A minibinder against a flavodoxin-like fold protein

The binder covers a surface where loops bearing two neighboring tryptophans meet helices with both nonpolar and charged side chains. This surface belongs to a flavodoxin-like fold domain-containing protein from Actinomycetota. The structures and binding effects described here come from computation, not measurement.

Target sequence: MKTLVMQAHPLDESFSTALLQAVRQTLESSGISPTVIRLAQGEEPDLSRANFEHVIAVCPTWWGSPPAILLDWLQRTLAPYVDGNQPASCSPLRLVRRLSVVTSHGSSRLINRLQGEPGRQTWSRVVVPCCHPEVKFEWISLYKIDRSTPEQRATFLDDVSSRFTSGRVPA

Starting binder sequence: GRRNLRLLKAQLDSLEKYISRSNYLSEKERKDFKKTLGEIRKVEKKSSDSEIKSALSRSFYLQYQIYAIFIANR

Modelled complex:
């Protein structure tokens, strides 16, 4: 499965990079050589062949929104297909059958649910419709990140790695 | 501290690009959001941690306001 891993944090942040490394290393140990893109370094994926089948975004969710660096990339990449100027079946993500977002929130899971999960809805309303019709969307988040302990962060890294092991089937 | 200040600067740089490249903003909206961005950028390196965190929160709210315009018709 041709895989893109995109780190979308505006600053080269150690926990975001640890997440990126955990995802990449797990995929490689499973025999998958992902294309790794770090938006903060000015890198952008080559989507001209539209052949990715798995896209993994590693990014924070701030106040219910993807970060601005990711929003800028999304609008430049997907706007014609989101706006209806082009059919979604022609999008550069049209073969993506698995979309995974590895993210974090300052708020609790409960509070985020009471607010209607606006971060998750960004992806389901904007990105998912540009993917393959059978796409499976995964939302993987560490909540209350500002109060998280090193042990909680380590546990989250393990959970993330287990999601991308070849013996783990997406829920 | 200094990490939050680095994050604020990177966040504001990203917001500036997003605002400048957006297809969804009217000329008035773009001008108004750029003005708000400029006000947030006045955070100085001598600012307290509290002032920097407040500026970060303002930047996240600005990000959400621009995003809300984008999502309104989706």

Each design makes one edit to the template, the best binder so far. Residues are the binder's unless marked as the target's.

Tyr64, in helix 3, grazes target Trp63. Is Tyr64→Val predicted to be enhancing, neutral or detrimental? Neutral, so the template stays. Valine nestles against Trp63, suggesting that the large ring is dispensable here.

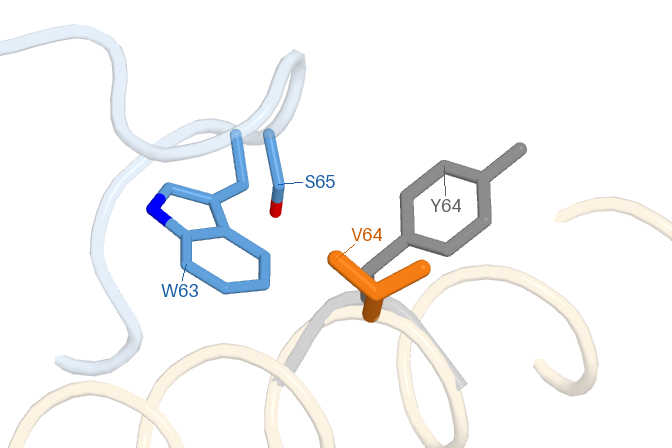
Tyr64→Val beside target Trp63 and Ser65, with the old side chain gray, the new one orange and target residues blue. The close-ups each come from a single predicted structure, whose polar contacts are dashed; a bond that most other predictions lack is treated as absent in the text.

Gln11, in helix 1, rests against target Trp62. Does Gln11→Phe sacrifice predicted binding strength? Yes. Phenylalanine still meets Trp62, but Gln63 loses its hydrogen bond to target Ser65. A rigid ring may fit less easily than a flexible, polar side chain.

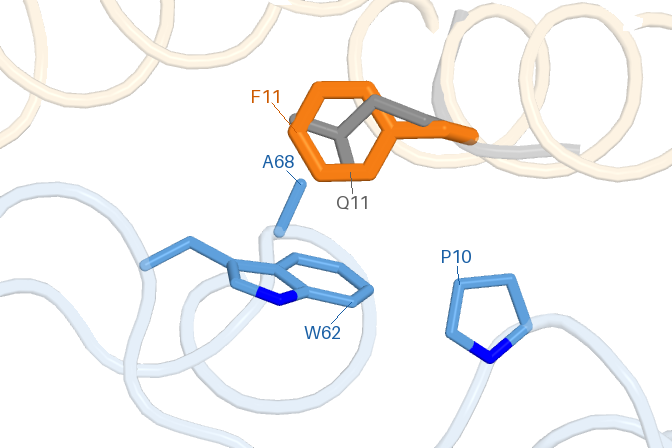
Gln11→Phe with target Pro10, Trp62 and Ala68.

Tyr24, in a loop, lies against target Asp83 and hydrogen-bonds to it. What is the impact of Tyr24→Ile? Predicted binding strength decreases. Isoleucine only brushes target Gln75, and Arg74's salt bridge to Asp83 also disappears. Tyrosine's reach and hydroxyl probably suit this acidic spot.

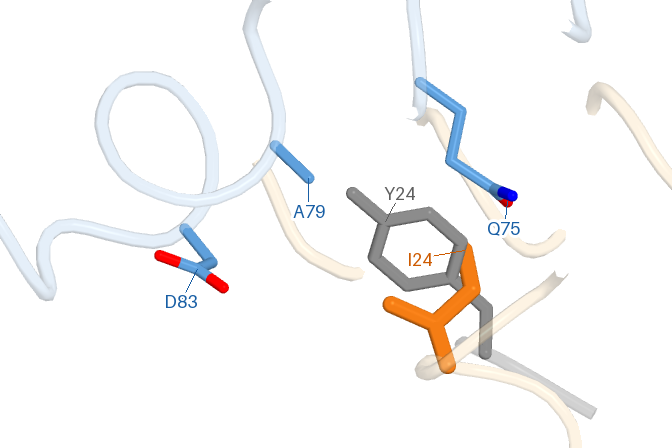
Tyr24→Ile with target Gln75, Ala79 and Asp83.

Ser57, in helix 3, makes slight contact with target Trp63. Would a Ser57→Phe design be expected to bind better or worse than the template? Worse. The new ring does settle against Trp63, so the contacts leave the drop unexplained.

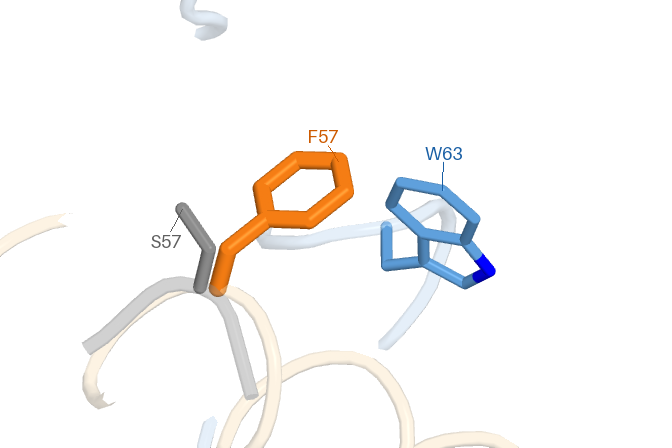
Ser57→Phe beside target Trp63.

Ser22, in a loop, skims target Gln75. With Ser22→Pro, would the modelled binder hold on more firmly? No, less firmly. Proline keeps that faint contact, while Arg74 loses its salt bridge to target Asp83. Proline's restricted backbone may reshape the loop.

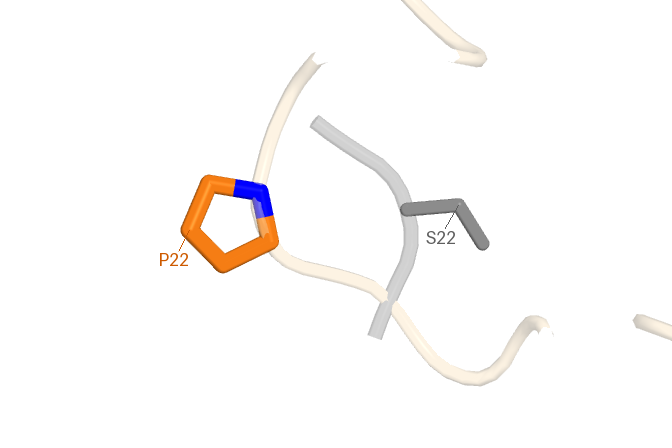
Ser22→Pro, with the old binder laid onto the new pose and no target residue near enough to draw.

Ser14, in helix 1, sits against target Ala68 and Ile69. How would you classify the predicted effect of Ser14→Ile? Strongly detrimental. Isoleucine keeps both neighbors and adds target Pro10, but Gln11 leaves target Trp62. A branched side chain probably crowds this close approach, despite the nonpolar surroundings.

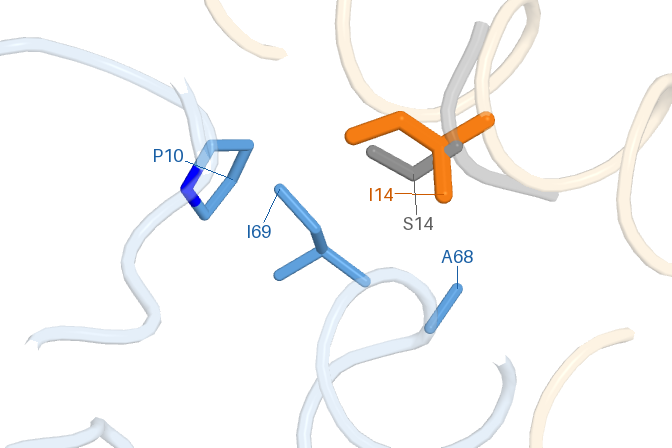
Ser14→Ile with target Pro10, Ala68 and Ile69.

Phe60, in helix 3, leans on target Trp62 and Trp63. Does Phe60→Pro cost predicted binding strength? Yes, a great deal. No reliable bound arrangement emerges. Proline lacks the backbone hydrogen-bond donor that helices use, and is probably too short to cover both tryptophans.

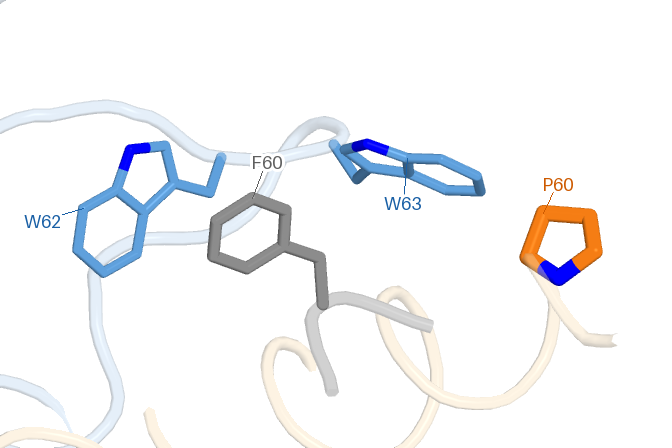
Phe60→Pro, laid onto the earlier design's pose, with target Trp62 and Trp63.

Phe70, in helix 3, contacts target Val126. What does Phe70→Met do to binding? Predicted strength decreases. Methionine loses Val126 and only grazes target Leu71, suggesting that this nonpolar patch is better filled by a broad ring.

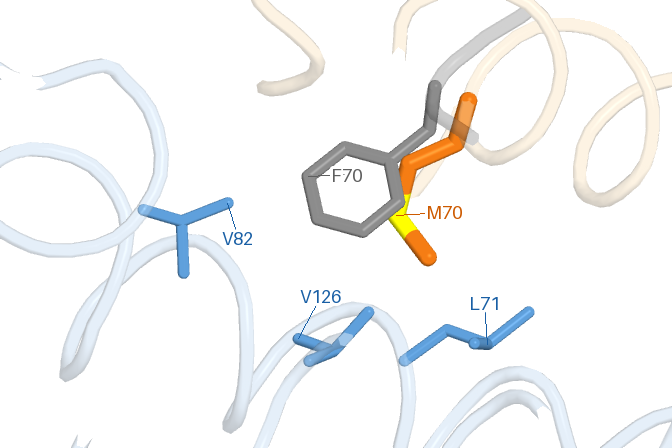
Phe70→Met with target Leu71, Val82 and Val126.

Ala10, in helix 1, lies against target Pro10. If you ordered the Ala10→Glu design, should you expect better or worse binding? Far worse, by prediction. Glutamate meets target Pro10 and Leu11, and the distant salt bridge from Arg74 to target Asp83 breaks. A long, charged side chain likely fits poorly against these nonpolar residues.

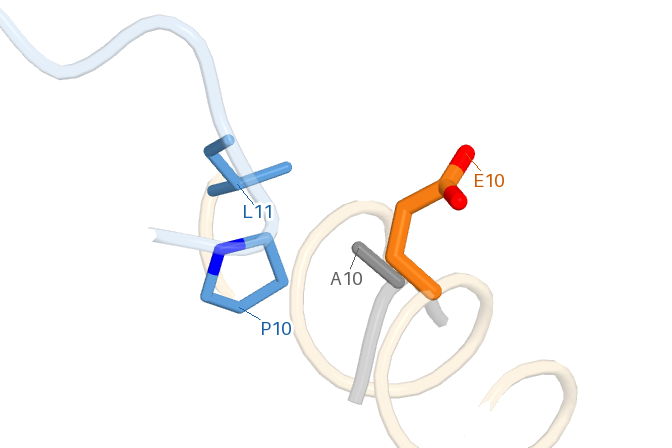
Ala10→Glu with target Pro10 and Leu11.

Arg21, in helix 1, forms a salt bridge with target Asp72 and lies near the like-charged target Arg76. Would Arg21→Val give a firmer predicted hold? No, a much weaker one, and the binder's placement becomes uncertain. Valine cannot pair with Asp72, a loss that probably outweighs any relief from repulsion.

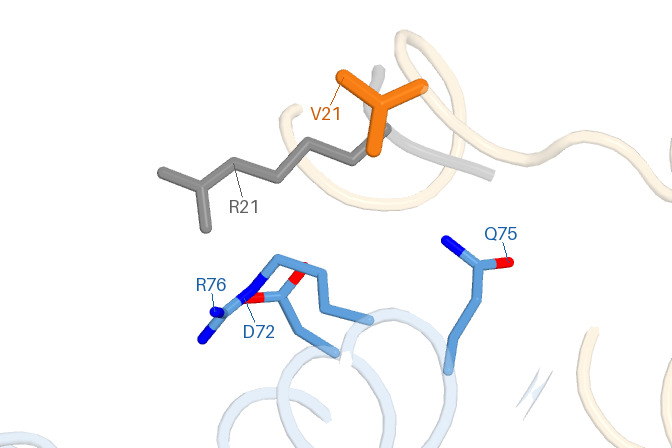
Arg21→Val with target Asp72, Gln75 and Arg76.

Gln11 in the template touches target Trp62. Is Gln11→Ala computed to enhance affinity, leave it alone or harm it? It harms it. Alanine loses Trp62 and scarcely reaches target Pro10. Since phenylalanine also fares worse, the position seems to favor glutamine's combination of length, flexibility and polarity.

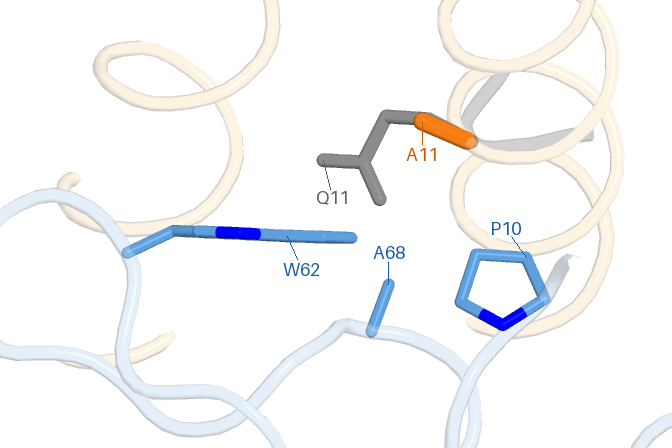
Gln11→Ala with target Pro10, Trp62 and Ala68.

Ala10 presents its methyl group to target Pro10. Does Ala10→Arg give up predicted strength? Yes. Arginine hydrogen-bonds to the backbone of target Pro10 and Ala40, but Gln11 loses target Trp62 and Arg74 loses its salt bridge. With both charges disfavored, size is a plausible common problem.

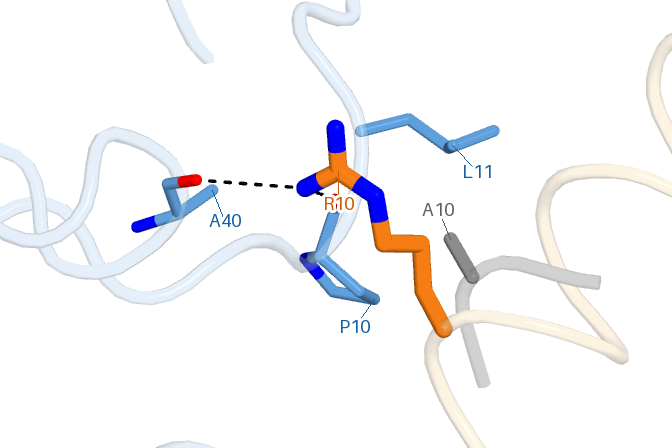
Ala10→Arg with target Pro10, Leu11 and Ala40.

Gln63, in helix 3, hydrogen-bonds to target Ser65 and the backbone of target Pro66 and Ala68, while resting on target Pro67 and Ala68. What is the impact of Gln63→His? Predicted strength falls. Histidine keeps these contacts except the hydrogen bond to Ala68, and Arg3 loses its salt bridge to target Glu13. Glutamine's flexible amide probably matches this array of polar partners better than a ring does.

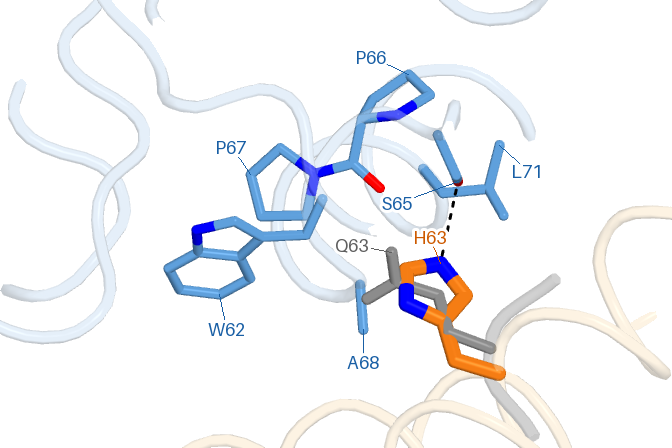
Gln63→His with target Ser65, Pro66, Pro67 and Ala68.

Phe60 spans target Trp62 and Trp63. Would a Phe60→Met design be expected to bind better or worse? Better, and it becomes the template. Methionine keeps both tryptophans, while Tyr67 gains target Ser65 and Leu7 loses Trp62. Unlike proline, methionine suits a helix, and it may mold to the two rings more readily than phenylalanine.

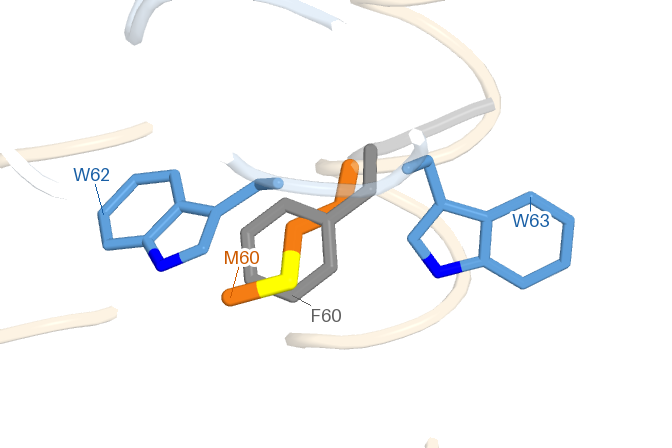
Phe60→Met with target Trp62 and Trp63.

Lys17, in helix 1, makes glancing contact with target Asp72. With Lys17→Arg, would the modelled grip be firmer? No, it is weaker, and the Met60 template stays. Arginine keeps the positive charge and the same marginal contact, so the interface offers no clear explanation.

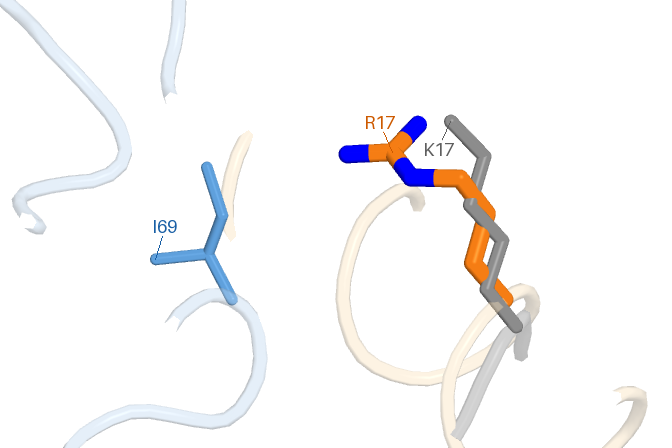
Lys17→Arg near target Ile69.

Tyr64 rests on target Trp63 in the current template. Is Tyr64→Ala predicted to be enhancing, neutral or detrimental? Neutral, and the template is unchanged. Alanine just brushes target Trp63 and Ser65. Together with the valine design, this suggests that the side chain contributes little.

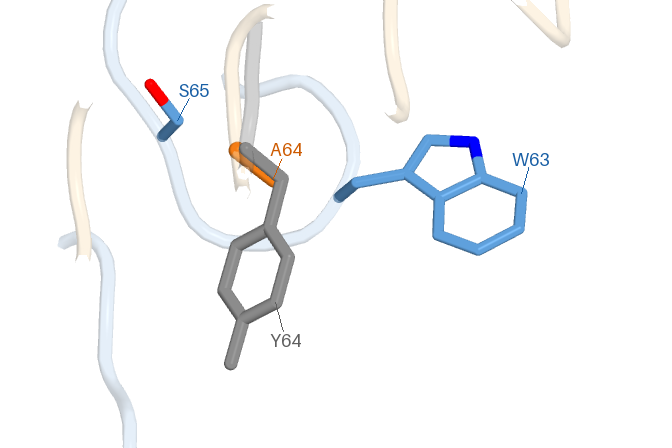
Tyr64→Ala with target Trp63 and Ser65.

Tyr67, in helix 3, contacts target Ser65, Pro66, Leu71 and Thr122, with a hydrogen bond to Thr122. Does Tyr67→Asn sacrifice predicted strength? No, it improves, and the edit joins the template. Asparagine gives up Pro66 but keeps the rest, including the hydrogen bond. Leu7, Tyr24 and Ser57 gain contacts with target Trp62, Ala79 and Trp63, respectively. The smaller side chain may let the binder settle more snugly, although some contacts go, including Arg74's salt bridge to target Asp83.

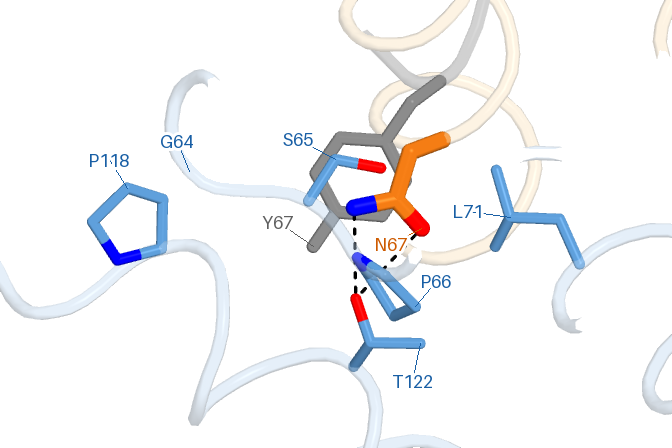
Tyr67→Asn with target Ser65, Pro66, Leu71 and Thr122.

The best design overall carries Phe60→Met + Tyr67→Asn. It is predicted to bind far better than the starting binder, and its interface is modelled with confidence.

Final binder sequence: GRRNLRLLKAQLDSLEKYISRSNYLSEKERKDFKKTLGEIRKVEKKSSDSEIKSALSRSMYLQYQINAIFIANR

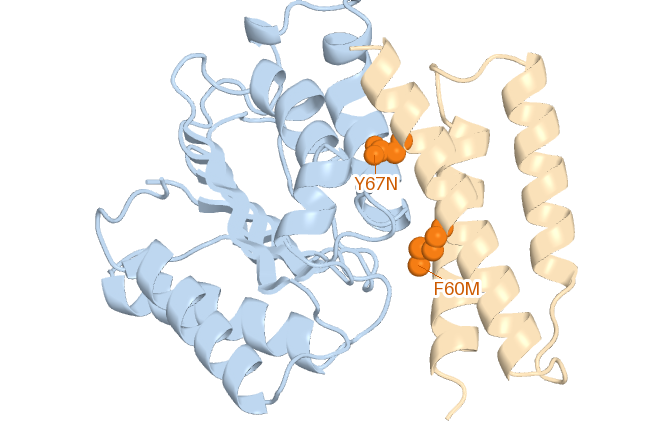
The final complex, with the target pale blue, the binder pale orange and the changed side chains, Met60 and Asn67, as orange spheres.

On this target, the predictions favor a flexible, nonpolar methionine at binder position 60 against target Trp62 and Trp63, and a compact hydrogen-bonding asparagine at 67 beside target Thr122. They favor keeping glutamine at 11 against target Trp62 and at 63 along the target's loop around Ser65. Arg21 supplies a positive partner for target Asp72, Tyr24 reaches target Asp83, and Phe70 lays a ring on the patch around target Val126. Position 64 tolerates smaller side chains, and Arg74's salt bridge appears dispensable, since the best design lacks it.

The predictions argue against enlarging Ala10, Ser14 or Ser57, against proline at 22 or 60, and against arginine in place of Lys17. Added contacts alone are a poor guide here, and side chains that fit the available space appear to matter more.